# Reading a nanobody interface edit by edit

The target was a carrier domain-containing protein from Pirellulaceae, possibly one domain of it.

Target sequence: MGCGVKPASPPPAATSPASDATVAQVCATTAVMFDVKPGQVKPETSLADLEADQLDYVELVMTLEEKFNVMIDDEVIEDVTGTSDWQQGMKNLTMAKLASAIEQQQAQSGENANAEPSKK

Starting nanobody: QVQLQESGGGLVQAGESLRLSCAASGGTLSDARLGWFRQAPGKEREFVASINVGKDRTYAMDFVKGRFTISRDNSKNTLYLQMNSLKPEDTAVYYCAAFFPVPRGPFLPVEEYWGQGTQVTVSS

Predicted complex (target, then binder):
């Protein structure tokens, strides 16, 4: 799974909270994927809270990449979680941080922030 | 090493159905996450559907939900995509893929295996 686009330059774009709309879409997509009720996935829910394994992460990222028409770089995920260790990364990777990673990729790609997935 | 081979593509009219198969050789798919992707001419490859056999879960993107169904046979070495109510916009090369966990490695490692693709063409 490739992660490779960084914000062009801070100020706080790399660490800025994601919009409520992006967070909501990430939560909804995740709830469908993990077959849980919509209200059970919240912005602070981490992948570890959902008991996700490496393959669940890959499936979720591919789905989000398609929905948001971005590529989510591993380096951006490492930045938002603060770690390169996958176990700690799963504990740190909340829906809010996933949404932040998506918005960073959108800002760098120059692609429209419309939520609809498109072709890579 | 696992090798994947798609089959079942072809030329059909809008509204018809096709079933794609993906046969694995050189290994088992039991530990993998399996999925179908497609690529239309001049476009990037896009994710279509996936199956998590270990947790009895499937997922399909909204643009095919209700029309396409991903499944496996009892042997677990063949992946299927049942495509119903086909539309001209479903015209693409369809690829199956298998993603395997790597027990040791960098953050979020997986190994990816891809088939060579099968053409689906839907005429209006």
């Amino acid at each position: 799974m490739g992660c490779g686009v960084k914000p062009a330059s801070p100020p706080p774009a790399a660490t800025s909270p994601a919009s409520d709309a992006t967070v909501a879409q990430v939560c909804a997509t995740t709830a469908v994927m993990f077959d849980v009720k919509p209200g059970q996935v919240k912005p602070e829910t981490s992948l570890a809270d959902l008991e996700a394994d490496q393959l669940d992460y890959v499936e979720l990222v591919m789905t989000l990449e398609e929905k948001f028409n971005v590529m989510i770089d591993d380096e951006v995920i490492e930045d938002v979680t603060g770690t390169s260790d996958w176990q700690q990364g799963m504990k740190n990777l909340t829906m809010a941080k996933l949404a932040s990673a998506i918005e960073q990729q959108q800002a760098q790609s120059g692609e429209n922030a419309n939520a609809e997935p498109s072709k890579k | 090493q696992v090798q994947l081979q798609e089959s079942g593509g072809g030329l059909v009219q809008a509204g018809e159905s096709l079933r794609l198969s993906c046969a694995a050789s050189g290994g088992t798919l039991s530990d993998a996450r399996l999925g179908w992707f497609r690529q239309a001419p001049g476009k990037e490859r896009e994710f279509v559907a996936s199956i998590n056999v270990g947790k009895d879960r499937t997922y399909a993107m909204d643009f095919v939900k209700g029309r396409f169904t991903i499944s496996r046979d009892n042997s677990k070495n063949t992946l299927y995509l049942q495509m119903n109510s086909l539309k001209p916009e479903d015209t693409a090369v369809y690829y199956c893929a298998a993603f395997f966990p790597v027990p040791r490695g960098p953050f979020l490692p997986v190994e990816e295996y891809w088939g060579q693709g099968t053409q689906v063409t839907v005429s209006s």

Numbering runs sequentially along each chain, not by an antibody scheme. Every effect reported here rests on a model's rating of a predicted interface; neither structures nor outcomes were measured.

The site was mostly helical, with acidic target residues (D53, D56, E59) beside nonpolar ones (L55, V58, M62). The nanobody's CDR1 and CDR2 faced the acids, its framework covered target M62 and T63, and CDR3 reached target W86. Each mutant was built from and compared with the reference, the best design so far.

## 1. V102T

V102T left the ranking about level. In CDR3, valine had only grazed target Q54. With the similarly shaped but polar threonine, the backbone hydrogen-bonded to Q54, for no evident benefit. The starting design remained the reference.

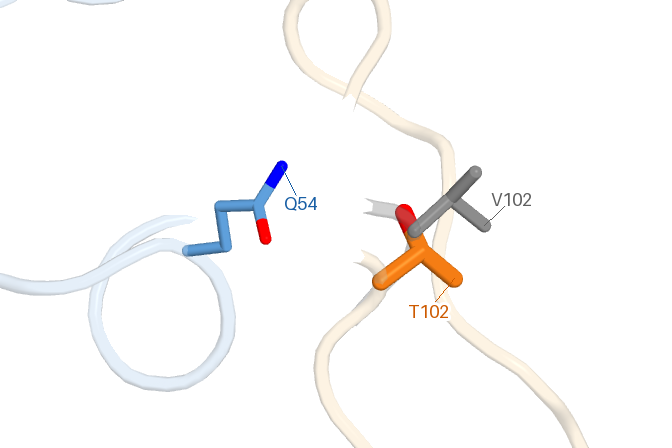
V102T near target Q54, with the old side chain gray, the new one orange and target residues blue. Throughout, dashed lines are the polar contacts of just the one model drawn; the text counts only contacts that most of the models share.

## 2. Y59W, F99S, F100L, P101A

This mutant ranked far worse and could not be placed confidently. CDR2's Y59 had packed against target V32, M33 and T63. In CDR3, F99 had covered target M62, while P101 and, marginally, F100 met target L55. Shrinking the CDR3 residues may have stripped away nonpolar packing, though no single edit can be blamed.

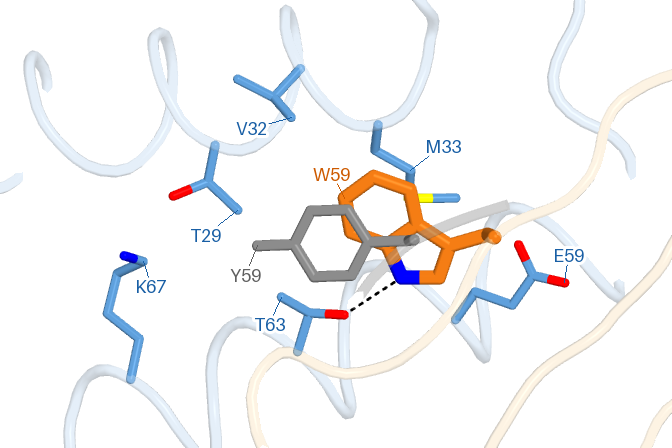
Y59W with target V32, M33 and T63.

## 3. N52Y, Y59W, P101Y, V102L

These edits came out far behind in the prediction, with no reliable pose. CDR2's N52 had hydrogen-bonded to target D56, and P101 had rested on target L55. All four replacements were larger, so crowding is a plausible cause.

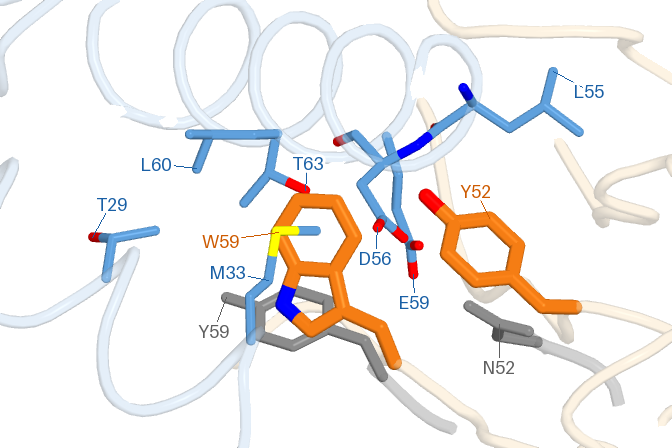
Y59W and N52Y, laid onto the reference pose, near target M33, D56 and E59.

## 4. P101A

P101A ranked about the same. Alanine only brushed target Q54 and L55, and the binder's N52 lost its hydrogen bond, while its V110 gained packing on Q54. The proline ring seemed dispensable, but the edit was not kept.

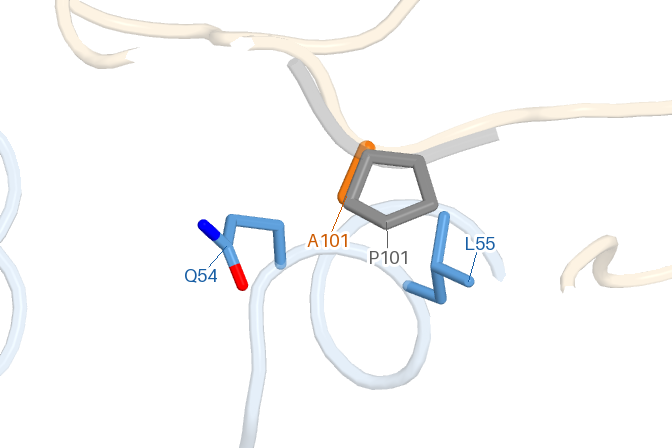
P101A beside target Q54 and L55.

## 5. A32F, S50H, R57F, L108D

This set was predicted to bind far worse, and its pose was uncertain. In CDR2, S50 had hydrogen-bonded to target E59, and R57 had formed a salt bridge with target D56. CDR3's L108 had packed on target Y57, while CDR1's A32 hardly reached the target. Removing a positive charge and adding a negative one probably suited this acidic site poorly.

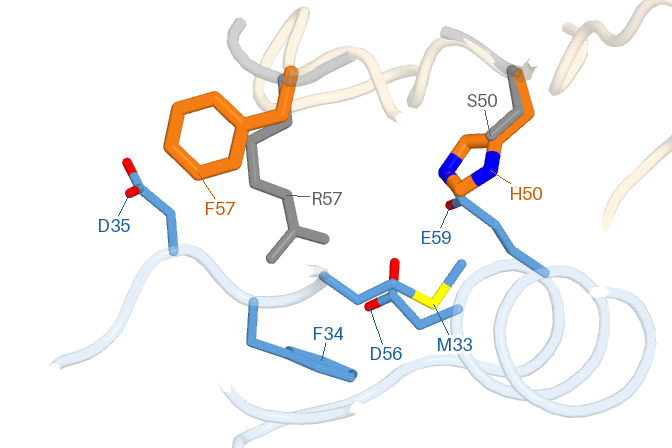
R57F and S50H, laid onto the reference pose, near target F34, D56 and E59.

## 6. R57Q

On its own, R57Q ranked worse, leaving no dependable pose. Arginine had both paired with target D56 and lain against target F34. Glutamine is shorter and neutral, so reach, charge or both probably mattered.

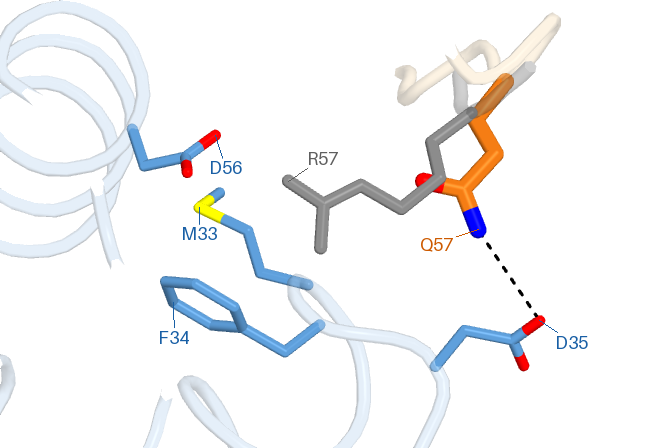
R57Q near target F34 and D56.

## 7. S50N, K55Y, F99T, F107S

The prediction put this mutant far behind, without settling on a pose. CDR2's K55 had formed a salt bridge with target D56, and CDR3's F107 had packed broadly around target I77 and W86. Losing that charge and two aromatic rings could explain the drop, as could disturbing the bond from the binder's S50.

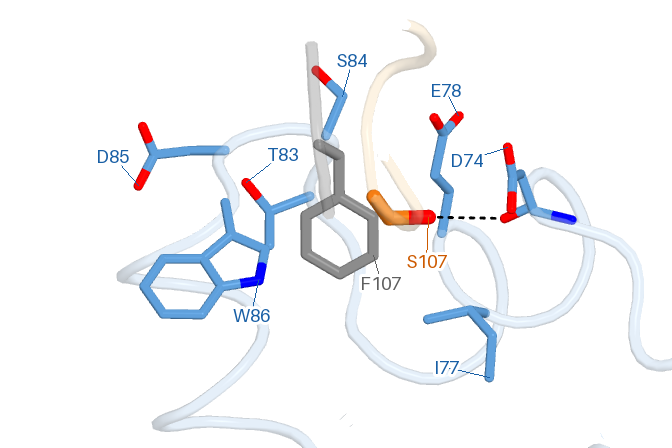
F107S with target I77, S84, D85 and W86.

## 8. P106G

P106G made no clear difference to predicted binding. This CDR3 proline had barely reached target S84, and glycine only skimmed S84 and W86. The position apparently tolerated flexibility, but the reference was unchanged.

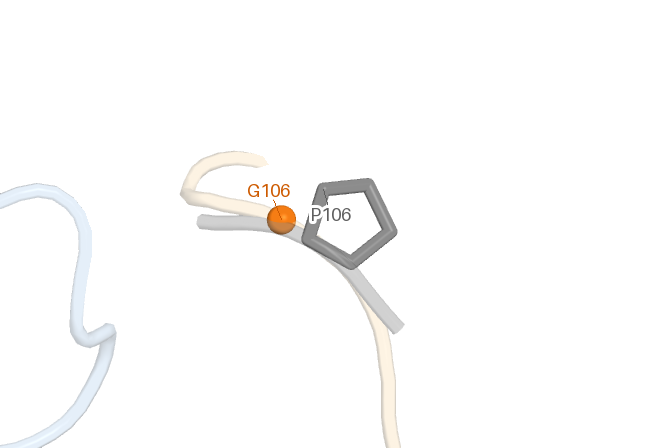
P106G, with no target residue close enough to be drawn.

## 9. R33K, K55F, Y59W, L108M

Together these were expected to reduce affinity sharply, and no trustworthy pose emerged. CDR1's R33 had formed salt bridges with target D53, D56 and E59. Lysine kept that charge, but K55F removed another, and tryptophan may have fitted poorly against target M33. Their effects could not be separated.

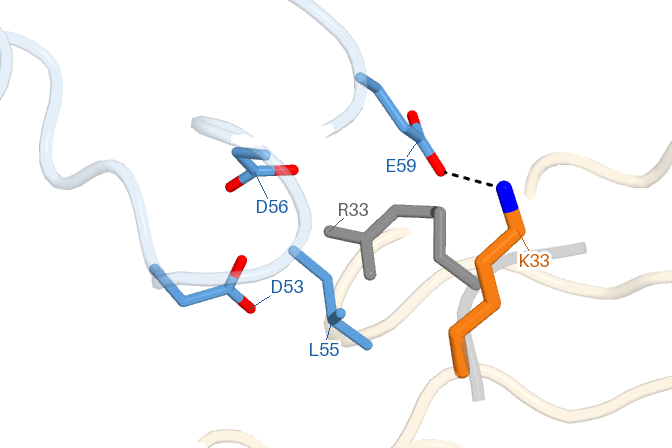
R33K among target D53, L55, D56 and E59.

## 10. V102P

V102P ranked far worse, with no convincing placement. Valine's slight contact with target Q54 does not explain this. Since threonine was tolerated, proline may have strained CDR3 by restricting its backbone and removing an amide hydrogen.

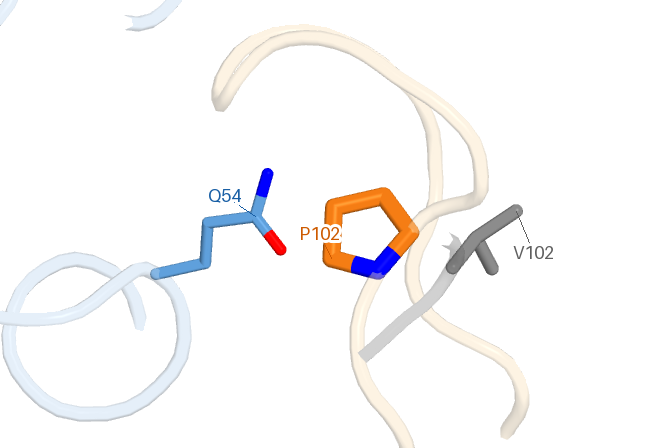
V102P near target Q54.

## 11. Y59M

Y59M was predicted to bind worse, and the pose became uncertain. Flexible methionine may not have reproduced the flat surface that tyrosine laid against target V32, M33 and T63.

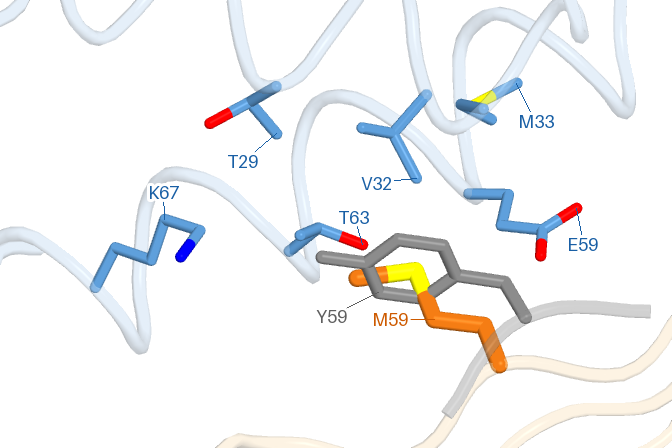
Y59M with target V32, M33 and T63.

## 12. L108P

L108P came out ahead in the prediction and became the reference. Leucine had packed on target Y57, whereas proline met target D74. Elsewhere, the binder's V102 backbone bonded to target W86 and its R57 to the backbone of target M33, though some CDR2 contacts were lost. These scattered changes suggest that a reshaped CDR3 adjusted the overall fit.

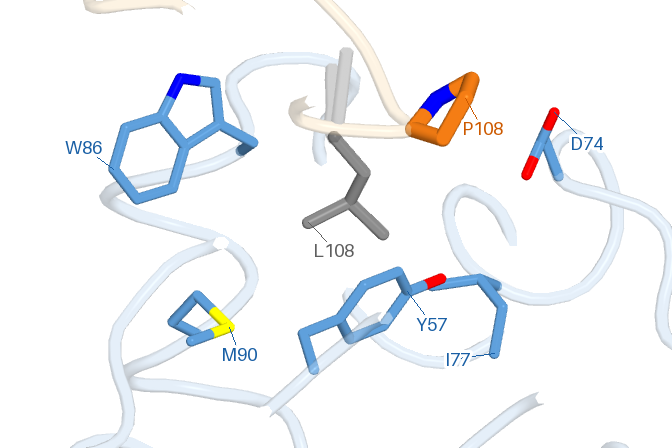
L108P near target Y57, D74 and W86.

## 13. R33L

R33L was expected to enhance affinity greatly and was carried forward. Arginine had paired with target D53, D56 and E59 and contacted L55. Leucine gave up those salt bridges and packed on target L55, V58 and E59, while the binder's P108 settled against target Y57 and V58.

Burying a charge means shedding water, a cost that salt bridges do not always repay. This partly nonpolar spot probably suited leucine better, with the binder's K55 and R57 still available for the acids.

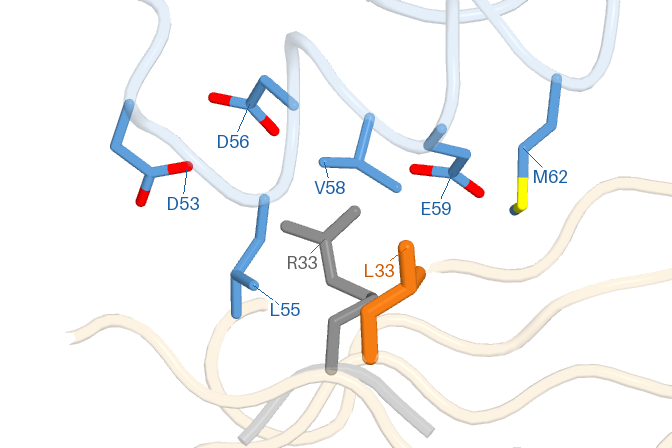
R33L among target L55, D56, V58 and E59.

## 14. A32Y, L33Y, S50H, K55R

This mutant ranked far worse despite several new contacts. The binder's Y32 stayed peripheral and R55 kept the salt bridges to target D53 and D56. However, Y33 shifted from target L55 toward M62, H50 lost serine's hydrogen bond to target E59, and framework F47 lifted off target M62 and T63. The bulkier residues may have wedged the surfaces apart.

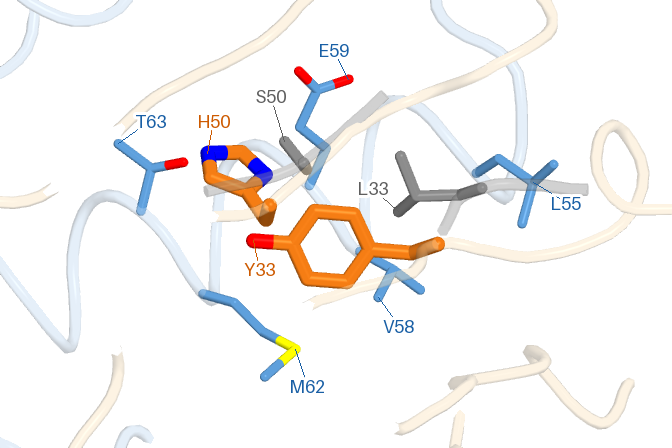
L33Y and S50H near target L55, E59 and M62.

## 15. V102T, G105N, F107W, P108G

These CDR3 edits were predicted to bind better, and all entered the reference. Tryptophan kept phenylalanine's packing on target Y57, I77 and W86, added D85 and G89, and hydrogen-bonded to the backbone of target S84. T102 gained a further hydrogen bond to target Q54, which N105 and G108 only grazed.

The larger ring and extra bonds may have outweighed proline's lost packing on target Y57 and V58. Credit belongs to the set, especially as V102T alone had been neutral in the starting design.

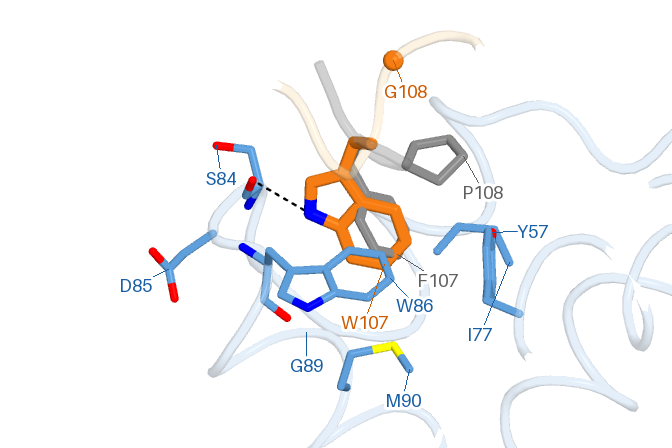
F107W and P108G near target Y57, I77, S84 and W86.

## 16. L33R, N52V, R57D, F99L

This combination fell far behind in the prediction and lacked a credible pose. It reversed the favorable R33L edit, removed N52's hydrogen-bonding group and shrank F99 over target M62. R57D also put an acid where arginine had paired with target D56 and E59, making repulsion likely.

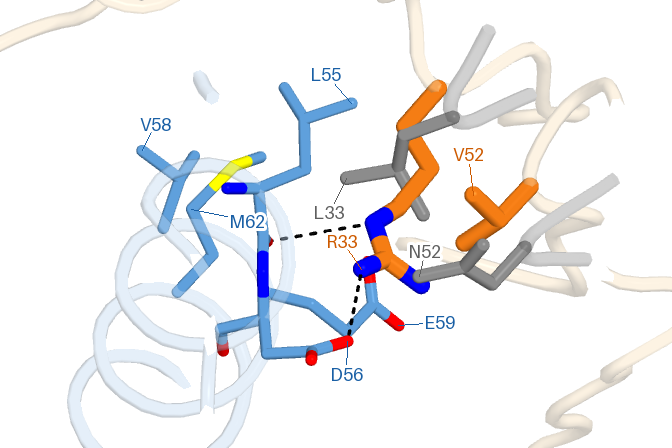
L33R and N52V near target L55, D56 and E59.

## What the predictions favor

Mutant 15 was the best overall. It carried R33L, V102T, G105N, F107W and L108G, ranked far better than the start and had a confidently predicted interface.

Final nanobody: QVQLQESGGGLVQAGESLRLSCAASGGTLSDALLGWFRQAPGKEREFVASINVGKDRTYAMDFVKGRFTISRDNSKNTLYLQMNSLKPEDTAVYYCAAFFPTPRNPWGPVEEYWGQGTQVTVSS

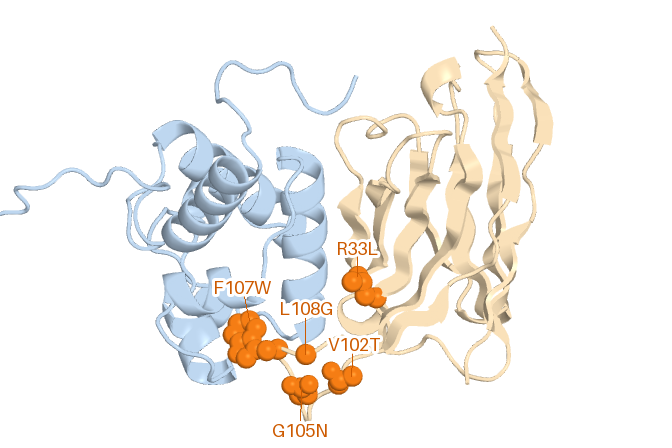
The final complex, with the target pale blue, the binder pale orange and side chains that differ from the start as orange spheres.

The clearest predicted preferences were for leucine at binder position 33 against target L55, arginine at 57 beside target D56, and tyrosine at 59 over target M33. Groups of edits gave weaker support for a large aromatic at 107 against target W86, lysine at 55 near the acids, and small polar residues at 50 and 52. The binder's F37, F47 and F99 covered target M62, but none was tested alone.

The predictions argue against proline at binder position 102, losing the charge at 57 and, less certainly, adding bulk around 33 and 50. They favor a binder that meets the target's nonpolar patches with well-fitting hydrophobic side chains and its acids with positive charges from CDR2.